# Nanobody replacements at the surface of ribonuclease VapC

The target was ribonuclease VapC from Alphaproteobacteria: MFSLDATTVVDFLRRPSPELVQRMAAAQRAGDLVICAVVLFELSYGAARKAHPTHLDRLNDFLDGGVTVLELDTADAWAAGQIRAELERNGQGIGPFDTLIAGQAKRRGLTLVTSNIREFARVPGLALEDWRA

The starting nanobody, numbered sequentially along its chain, was: QVQLQESGGGSVQAGGSLRLSCVASGSFSIVYKTDWYRQAPGKQRELVAGITSDGDTAYGDFVKGRFTISRDNAKNTVYLQMDSLKPEDTAVYYCAALVRFGGGRYEWYWGHGTQVTVSS

Co-folded model of the target and the binder:
């Protein structure tokens, strides 16, 4: 199961590399694509801010294309809070939304797909993939 | 397969120094990040130091300038120089690494740990 961050979804919707297209299609066929509800929040804000109907249409088509939106549950929130505190003690804090995304992915044993490897590498034990490569 | 091997642990008097090494071996593209953690009996594991492949470093607050992390990319080795050791530094020290493979895949690996004992 692959949890996509907003940067990966945006790259796919704008001008995806051949590698990104191939990886997305393979994961879609396997039923292995999820996003955290916080990622949906980020995508919804991004599309609404630009106020272009085409951007909303592309986002809606993507969401209808076999992606499961995972709600942030109580256990995800607890895990994210623990991660946030640990990272801040070490001077390695990441953004609060990224902490929620990472917390859900780590707790649920998901591989987080992101182009922000440097930021998410601060979270120990979180499996990562960068599909731009 | 990737394996991490720690070495350089042992016993030392307070105020002394030790140098830990973590050697990564196996089939991989690059060791993206290497961390040293420690765990004393009955305590939670805590970050001692970390270094990325581009040289970015981090240290636990208890280090207070006493430890220095460094890397030798040619040898896939990360070093932890520990100076001014105190009895409270007594712990098992673990190497942990985020390793990049082909296809942009990153996975965490952990060593078996090396004992550091500091006598007063």
């Amino acid at each position: 199961m692959f949890s996509l961050d907003a940067t990966t979804v945006v790259d796919f919707l704008r001008r995806p590399s051949p590698e990104l297209v191939q990886r997305m299609a393979a994961a879609q066929r396997a039923g292995d694509l999820v996003i955290c509800a916080v990622v949906l929040f980020e995508l919804s804000y991004g599309a609404a801010r630009k106020a272009h109907p085409t951007h909303l249409d592309r986002l809606n088509d993507f969401l209808d294309g076999g992606v499961t939106v995972l709600e942030l549950d109580t256990a995800d929130a607890w895990a994210a809070g623990q991660i946030r505190a640990e990272l801040e003690r070490n001077g390695q804090g990441i953004g609060p939304f990224d902490t929620l995304i990472a917390g859900q992915a780590k707790r649920r044993g998901l591989t987080l797909v992101t182009s922000n490897i440097r930021e998410f590498a601060r979270v120990p034990g979180l499996a990562l993939e960068d599909w731009r490569a | 397969q990737v394996q991490l091997q720690e070495s350089g642990g042992g016993s030392v008097q307070a105020g002394g120094s030790l140098r830990l090494s973590c050697v990564a071996s196996g089939s991989f593209s690059i060791v993206y990040k290497t961390d040293w953690y420690r765990q004393a009996p009955g305590k939670q594991r805590e970050l001692v130091a970390g270094i990325t492949s581009d040289g970015d470093t981090a240290y636990g607050d208890f280090v207070k300038g006493r430890f220095t992390i460094s890397r030798d990319n040619a040898k896939n080795t990360v070093y932890l120089q520990m100076d001014s050791l105190k009895p409270e530094d007594t712990a098992v020290y673990y190497c942990a690494a985020l390793v990049r493979f082909g296809g942009g895949r990153y996975e965490w690996y952990w060593g078996h740990g090396t004992q550091v004992t500091v006598s007063s």

All structures and binding outcomes here were predicted by computation, and none was measured.

## The CDR loops against the target's helix and strand

The first mutant combined Y32V, A58P and G103S in the starting nanobody, which served as the reference. Binder Tyr32 had lain against target Ile117 and Ala121, Ala58 against target Gln92, and Gly103 had hydrogen-bonded through its backbone to target Arg23. The predicted effect was strongly negative. Pro58 and Ser103 kept their contacts but Val32 made no lasting one, which suggests the missing ring as a cause.

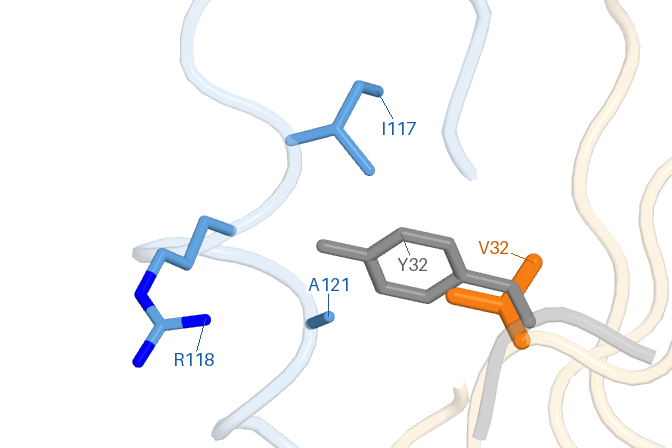
Y32V near target Ile117, Arg118 and Ala121, with the old side chain gray, the new one orange and target residues blue. Dashes in these pictures mark polar contacts in a single prediction; the text counts only contacts that most of the models share.

V31L, R105V and Y106L came next. Binder Val31 had no stable contact, Arg105 rested on target Glu129, and Tyr106 touched target Ile117 and Leu128 while pairing backbones with Leu128. The set was predicted to be very harmful. No reliable binding geometry emerged, and no single replacement could be blamed.

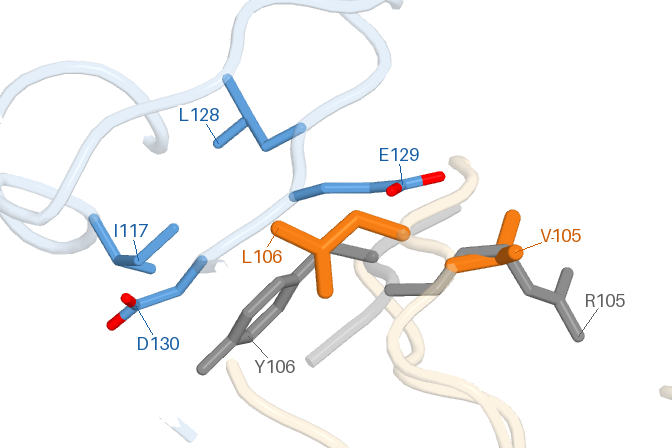
Y106L and R105V, overlaid on the earlier pose, with target Ile117, Leu128, Glu129 and Asp130.

Y106Q alone exchanged the ring lying on target Ile117 and Leu128 for an amide. Its predicted effect was sharply negative, and the complex could not be modelled with confidence. Glutamine can make the same backbone bond, so the loss probably lay in the ring's coverage of these hydrophobic residues.

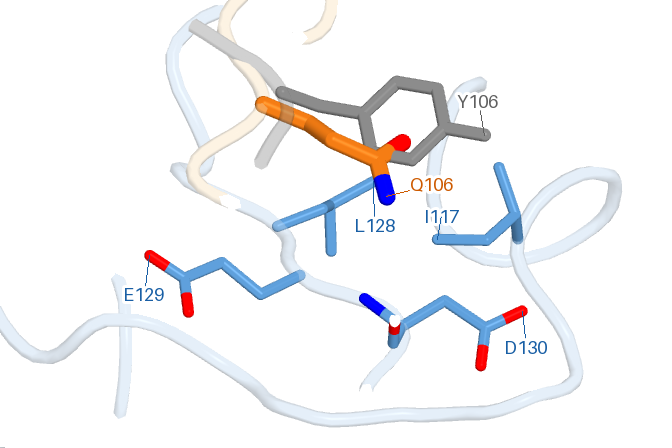
Y106Q beside target Ile117, Leu128, Glu129 and Asp130.

## Around target Ala121

K33R replaced the binder lysine that leaned on target Ala121. It was predicted to be highly harmful. Arg33 hydrogen-bonded to target Gln92 instead, so leaving Ala121 may have cost more than the new bond returned.

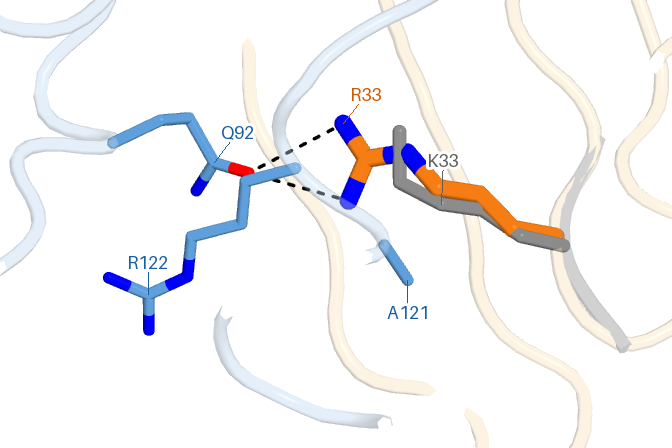
K33R with target Gln92, Ala121 and Arg122.

Another mutant paired Y32L, at the contact with target Ile117 and Ala121, with W108Q. Binder Trp108 had covered the target loop from Val123 to Leu126 and hydrogen-bonded to the Leu126 backbone. A large negative effect was predicted, with no dependable placement of the binder. Either lost aromatic surface could have been responsible.

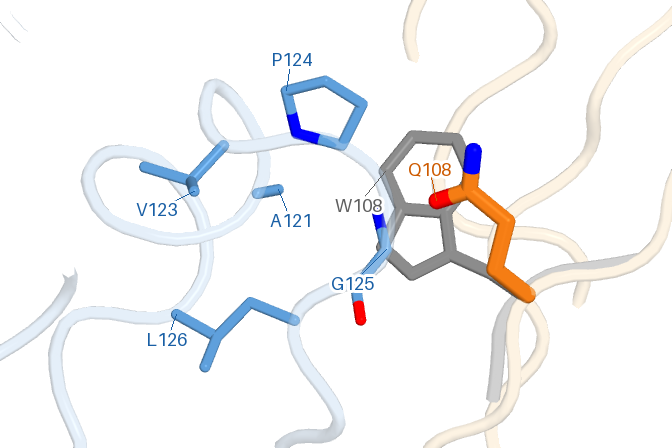
W108Q, overlaid on the earlier pose, with target Ala121 and Val123 to Leu126.

K33V, R105N and Y106M altered the binder's contacts with target Ala121, Glu129 and the Ile117/Leu128 patch, respectively. Together they were predicted to be very harmful, and the binding mode was uncertain. Removing Tyr106 may have been enough, given Y106Q.

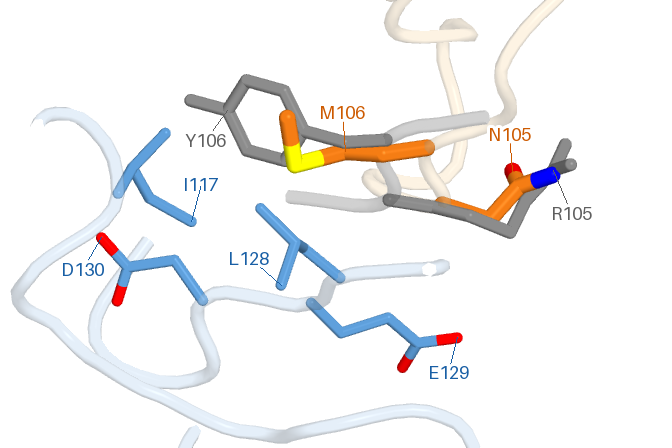
Y106M and R105N, overlaid on the earlier pose, with target Ile117, Leu128, Glu129 and Asp130.

Y32I changed only the tyrosine on target Ile117 and Ala121. The predicted effect was again strongly negative, without a trustworthy complex. Hydrophobicity alone seemed insufficient, perhaps because a short, branched side chain cannot span the helix surface as tyrosine does.

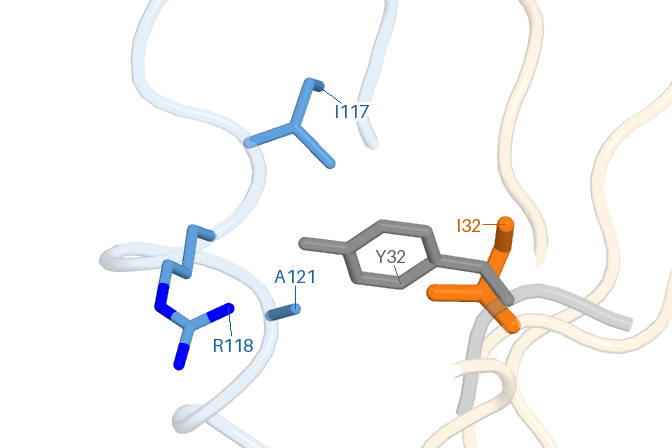
Y32I near target Ile117, Arg118 and Ala121.

## The CDR3 tip and target Asp130

G104L added a side chain where the binder's glycine had paired backbones with target Asp130. This was predicted to be severely harmful, and no convincing arrangement was found. A bulky nonpolar group may suit these charged surroundings poorly.

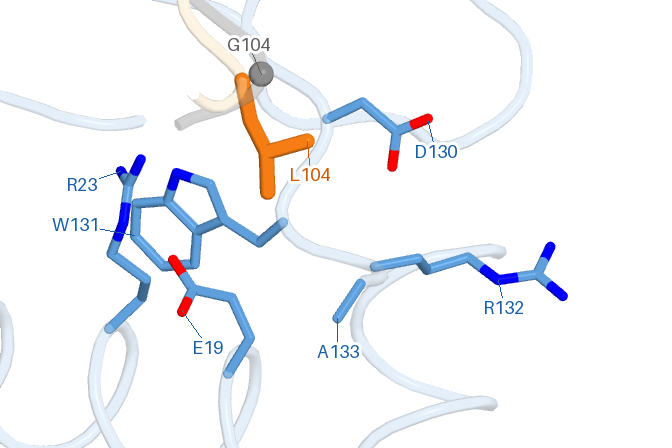
G104L among target Glu19, Arg23 and Asp130 to Ala133.

G104N, R105S and Y106M together changed the binder stretch running along target Leu128, Glu129 and Asp130. For this mutant the predicted effect was heavily negative. The binder's position was unresolved, plausibly because Tyr106 was again missing.

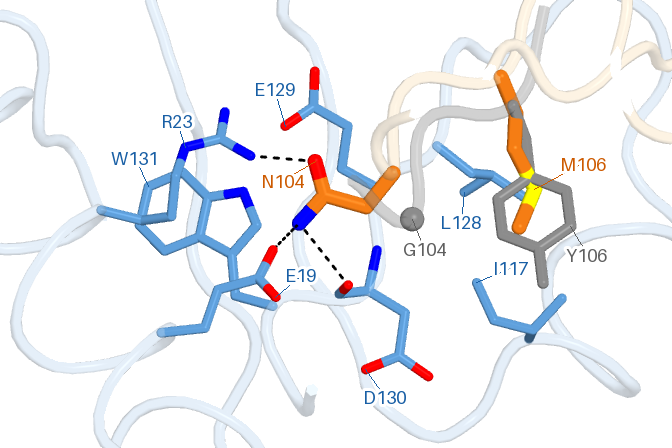
Y106M and G104N with target Glu19, Arg23, Ile117 and Leu128 to Trp131.

G104N, at the backbone link to target Asp130, was also combined with S53Y, where the binder's serine had no persistent contact. The pair was predicted to be helpful and became the reference. Asn104 kept the backbone pairing, nestled against Asp130 and added a hydrogen bond to its backbone, while Tyr53 remained unengaged. The small polar amide was thus the likelier contributor, although it was not tested alone.

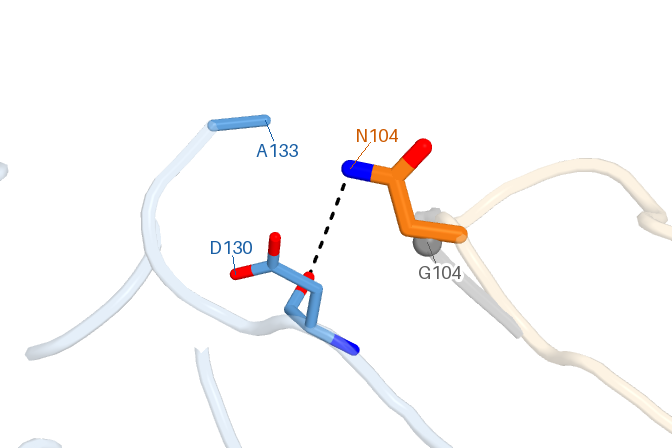
G104N beside target Asp130 and Ala133.

## CDR2 and the neighboring loops

T52L replaced a binder threonine that had no regular contact with the target. The predicted effect was positive, and this mutant became the reference. Leu52 reached target Arg118, probably because its longer nonpolar side chain could lie along the arginine. Binder Lys33 also gained a hydrogen bond to the target Ala121 backbone, and Trp110 met target Pro124.

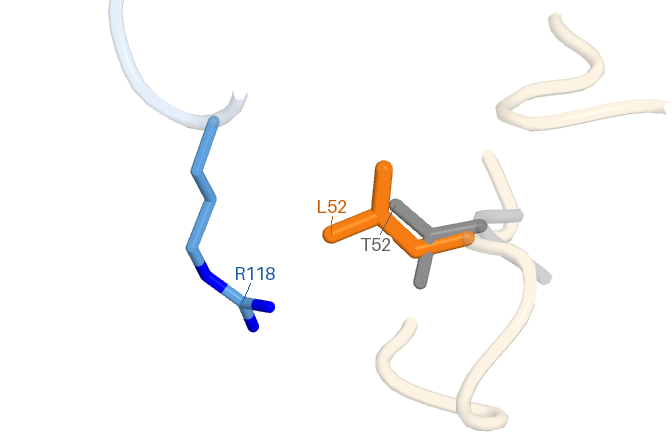
T52L next to target Arg118.

Y32E, L52A and L98H changed the binder residues resting on target Ile117 and Ala121, on Arg118, and on Ala121, respectively. The combination was predicted to be very harmful and yielded no credible complex. Each replacement reduced nonpolar surface against the same helix, so their shares could not be separated.

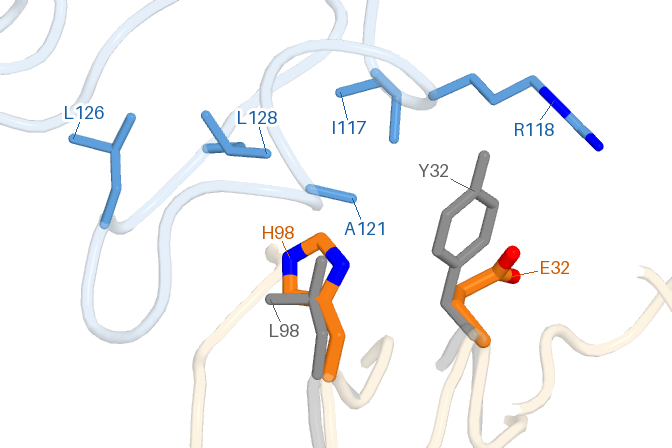
Y32E and L98H, overlaid on the earlier pose, with target Ile117, Arg118, Ala121, Leu126 and Leu128.

Y32H and R105S replaced the binder's ring on target Ile117 and Ala121 and its arginine on Glu129. A strongly negative effect was predicted. Ser105 still touched Glu129, but His32 kept only Ile117. The smaller ring, the lost charge beside Glu129, or both may have mattered.

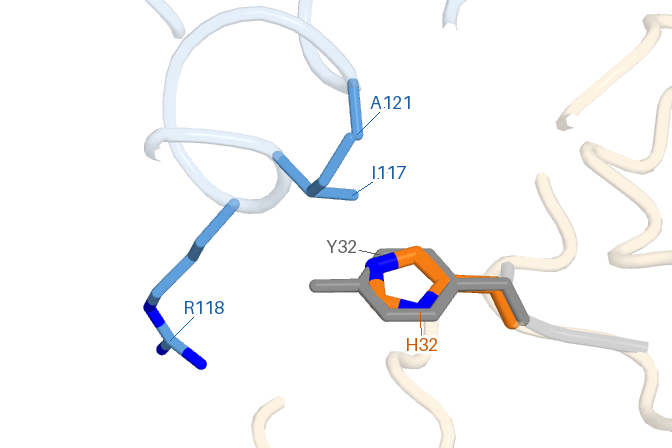
Y32H near target Ile117, Arg118 and Ala121.

K33R was revisited alongside A58V. In the reference, Lys33 touched and hydrogen-bonded to target Ala121, while Ala58 only grazed target Gln92. The pair was predicted to be harmless but no improvement, and was not kept. Arg33 traded the Ala121 bond for one to Gln92, Val58 settled against Gln92, and binder Gln44 reached target Arg89. This time Arg33 still touched Ala121, which may explain the milder outcome.

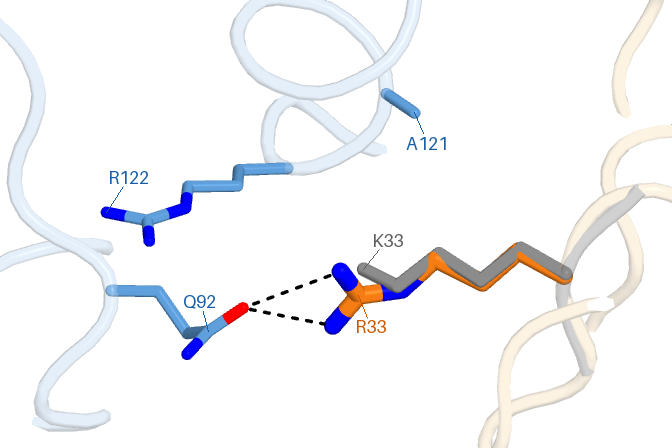
K33R with target Gln92, Ala121 and Arg122.

A58V, at the marginal contact with target Gln92, was then joined by I30S and E107L, where neither original residue had a stable contact. The predicted effect was positive, making this mutant the reference. Val58 lay against Gln92 and Leu107 against target Ala127, while Ser30 made no lasting contact. The added nonpolar packing offered a plausible explanation, though no replacement was isolated.

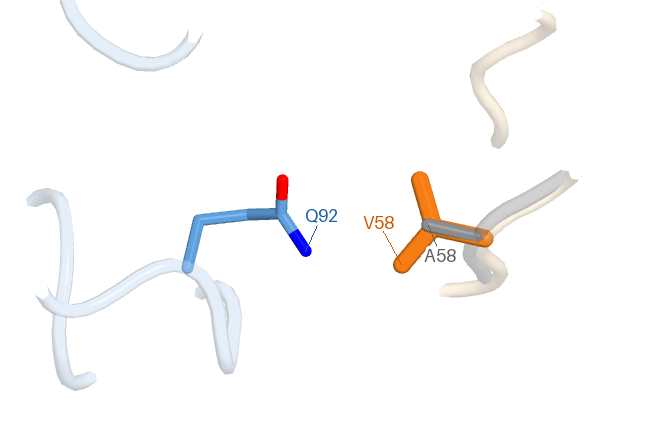
A58V beside target Gln92.

N104P replaced the binder asparagine that contacted target Asp130 through both backbone and side chain. It was predicted to be harmful and was not kept. Pro104 retained the backbone pairing and touched target Arg23, Glu129 and Trp131. Binder Arg105 formed a salt bridge with Glu129, and Gln44 met target Arg89. However, the extra bond to Asp130 and the bond from binder Gly103 to Arg23 disappeared, suggesting that these outweighed the new contacts.

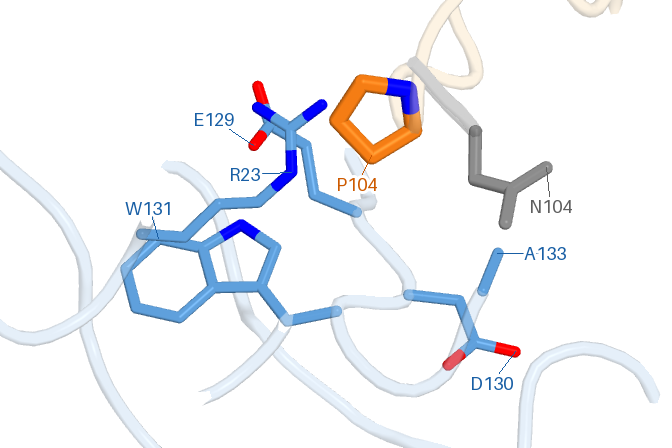
N104P among target Arg23, Glu129, Asp130, Trp131 and Ala133.

## The whole interface

The best design carried I30S, T52L, S53Y, A58V, G104N and E107L. It had a confidently modelled interface and was predicted to bind far better than the starting nanobody.

Its sequence was: QVQLQESGGGSVQAGGSLRLSCVASGSFSSVYKTDWYRQAPGKQRELVAGILYDGDTVYGDFVKGRFTISRDNAKNTVYLQMDSLKPEDTAVYYCAALVRFGGNRYLWYWGHGTQVTVSS

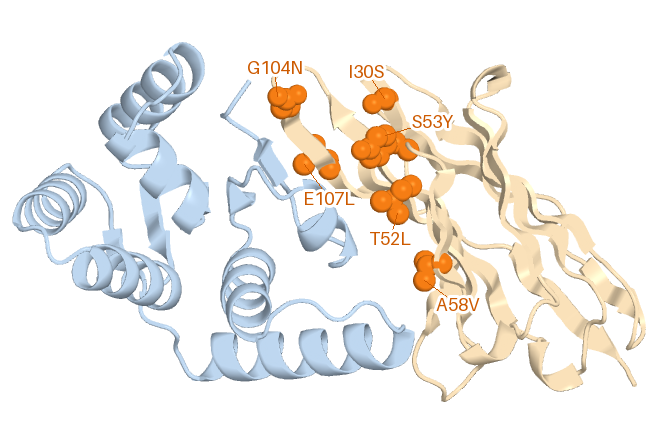
The final complex, with the target pale blue, the binder pale orange and side chains that differ from the start as orange spheres.

The predictions favored tyrosine at binder positions 32 and 106, covering target Ile117 and Ala121 and target Ile117 and Leu128, respectively. Every mutant lacking either ring fared much worse. Trp108 on the target's Val123–Leu126 loop and Leu98 on Ala121 also appeared worth keeping, though neither was changed alone. Lysine was the safer choice at position 33.

Along the target strand, the models favored CDR3 backbone pairing with Leu128 and Asp130, with Arg105 beside Glu129 and a small polar asparagine at position 104. Target Arg118 was met by Leu52 and by salt bridges from Asp54 and Asp56, while framework Arg45 and Leu47 engaged target Glu86 and Asn90. At the margins, the favored design placed nonpolar Val58 and Leu107 against target Gln92 and Ala127. The predictions argued against shrinking the central aromatic residues and against leucine or proline at position 104.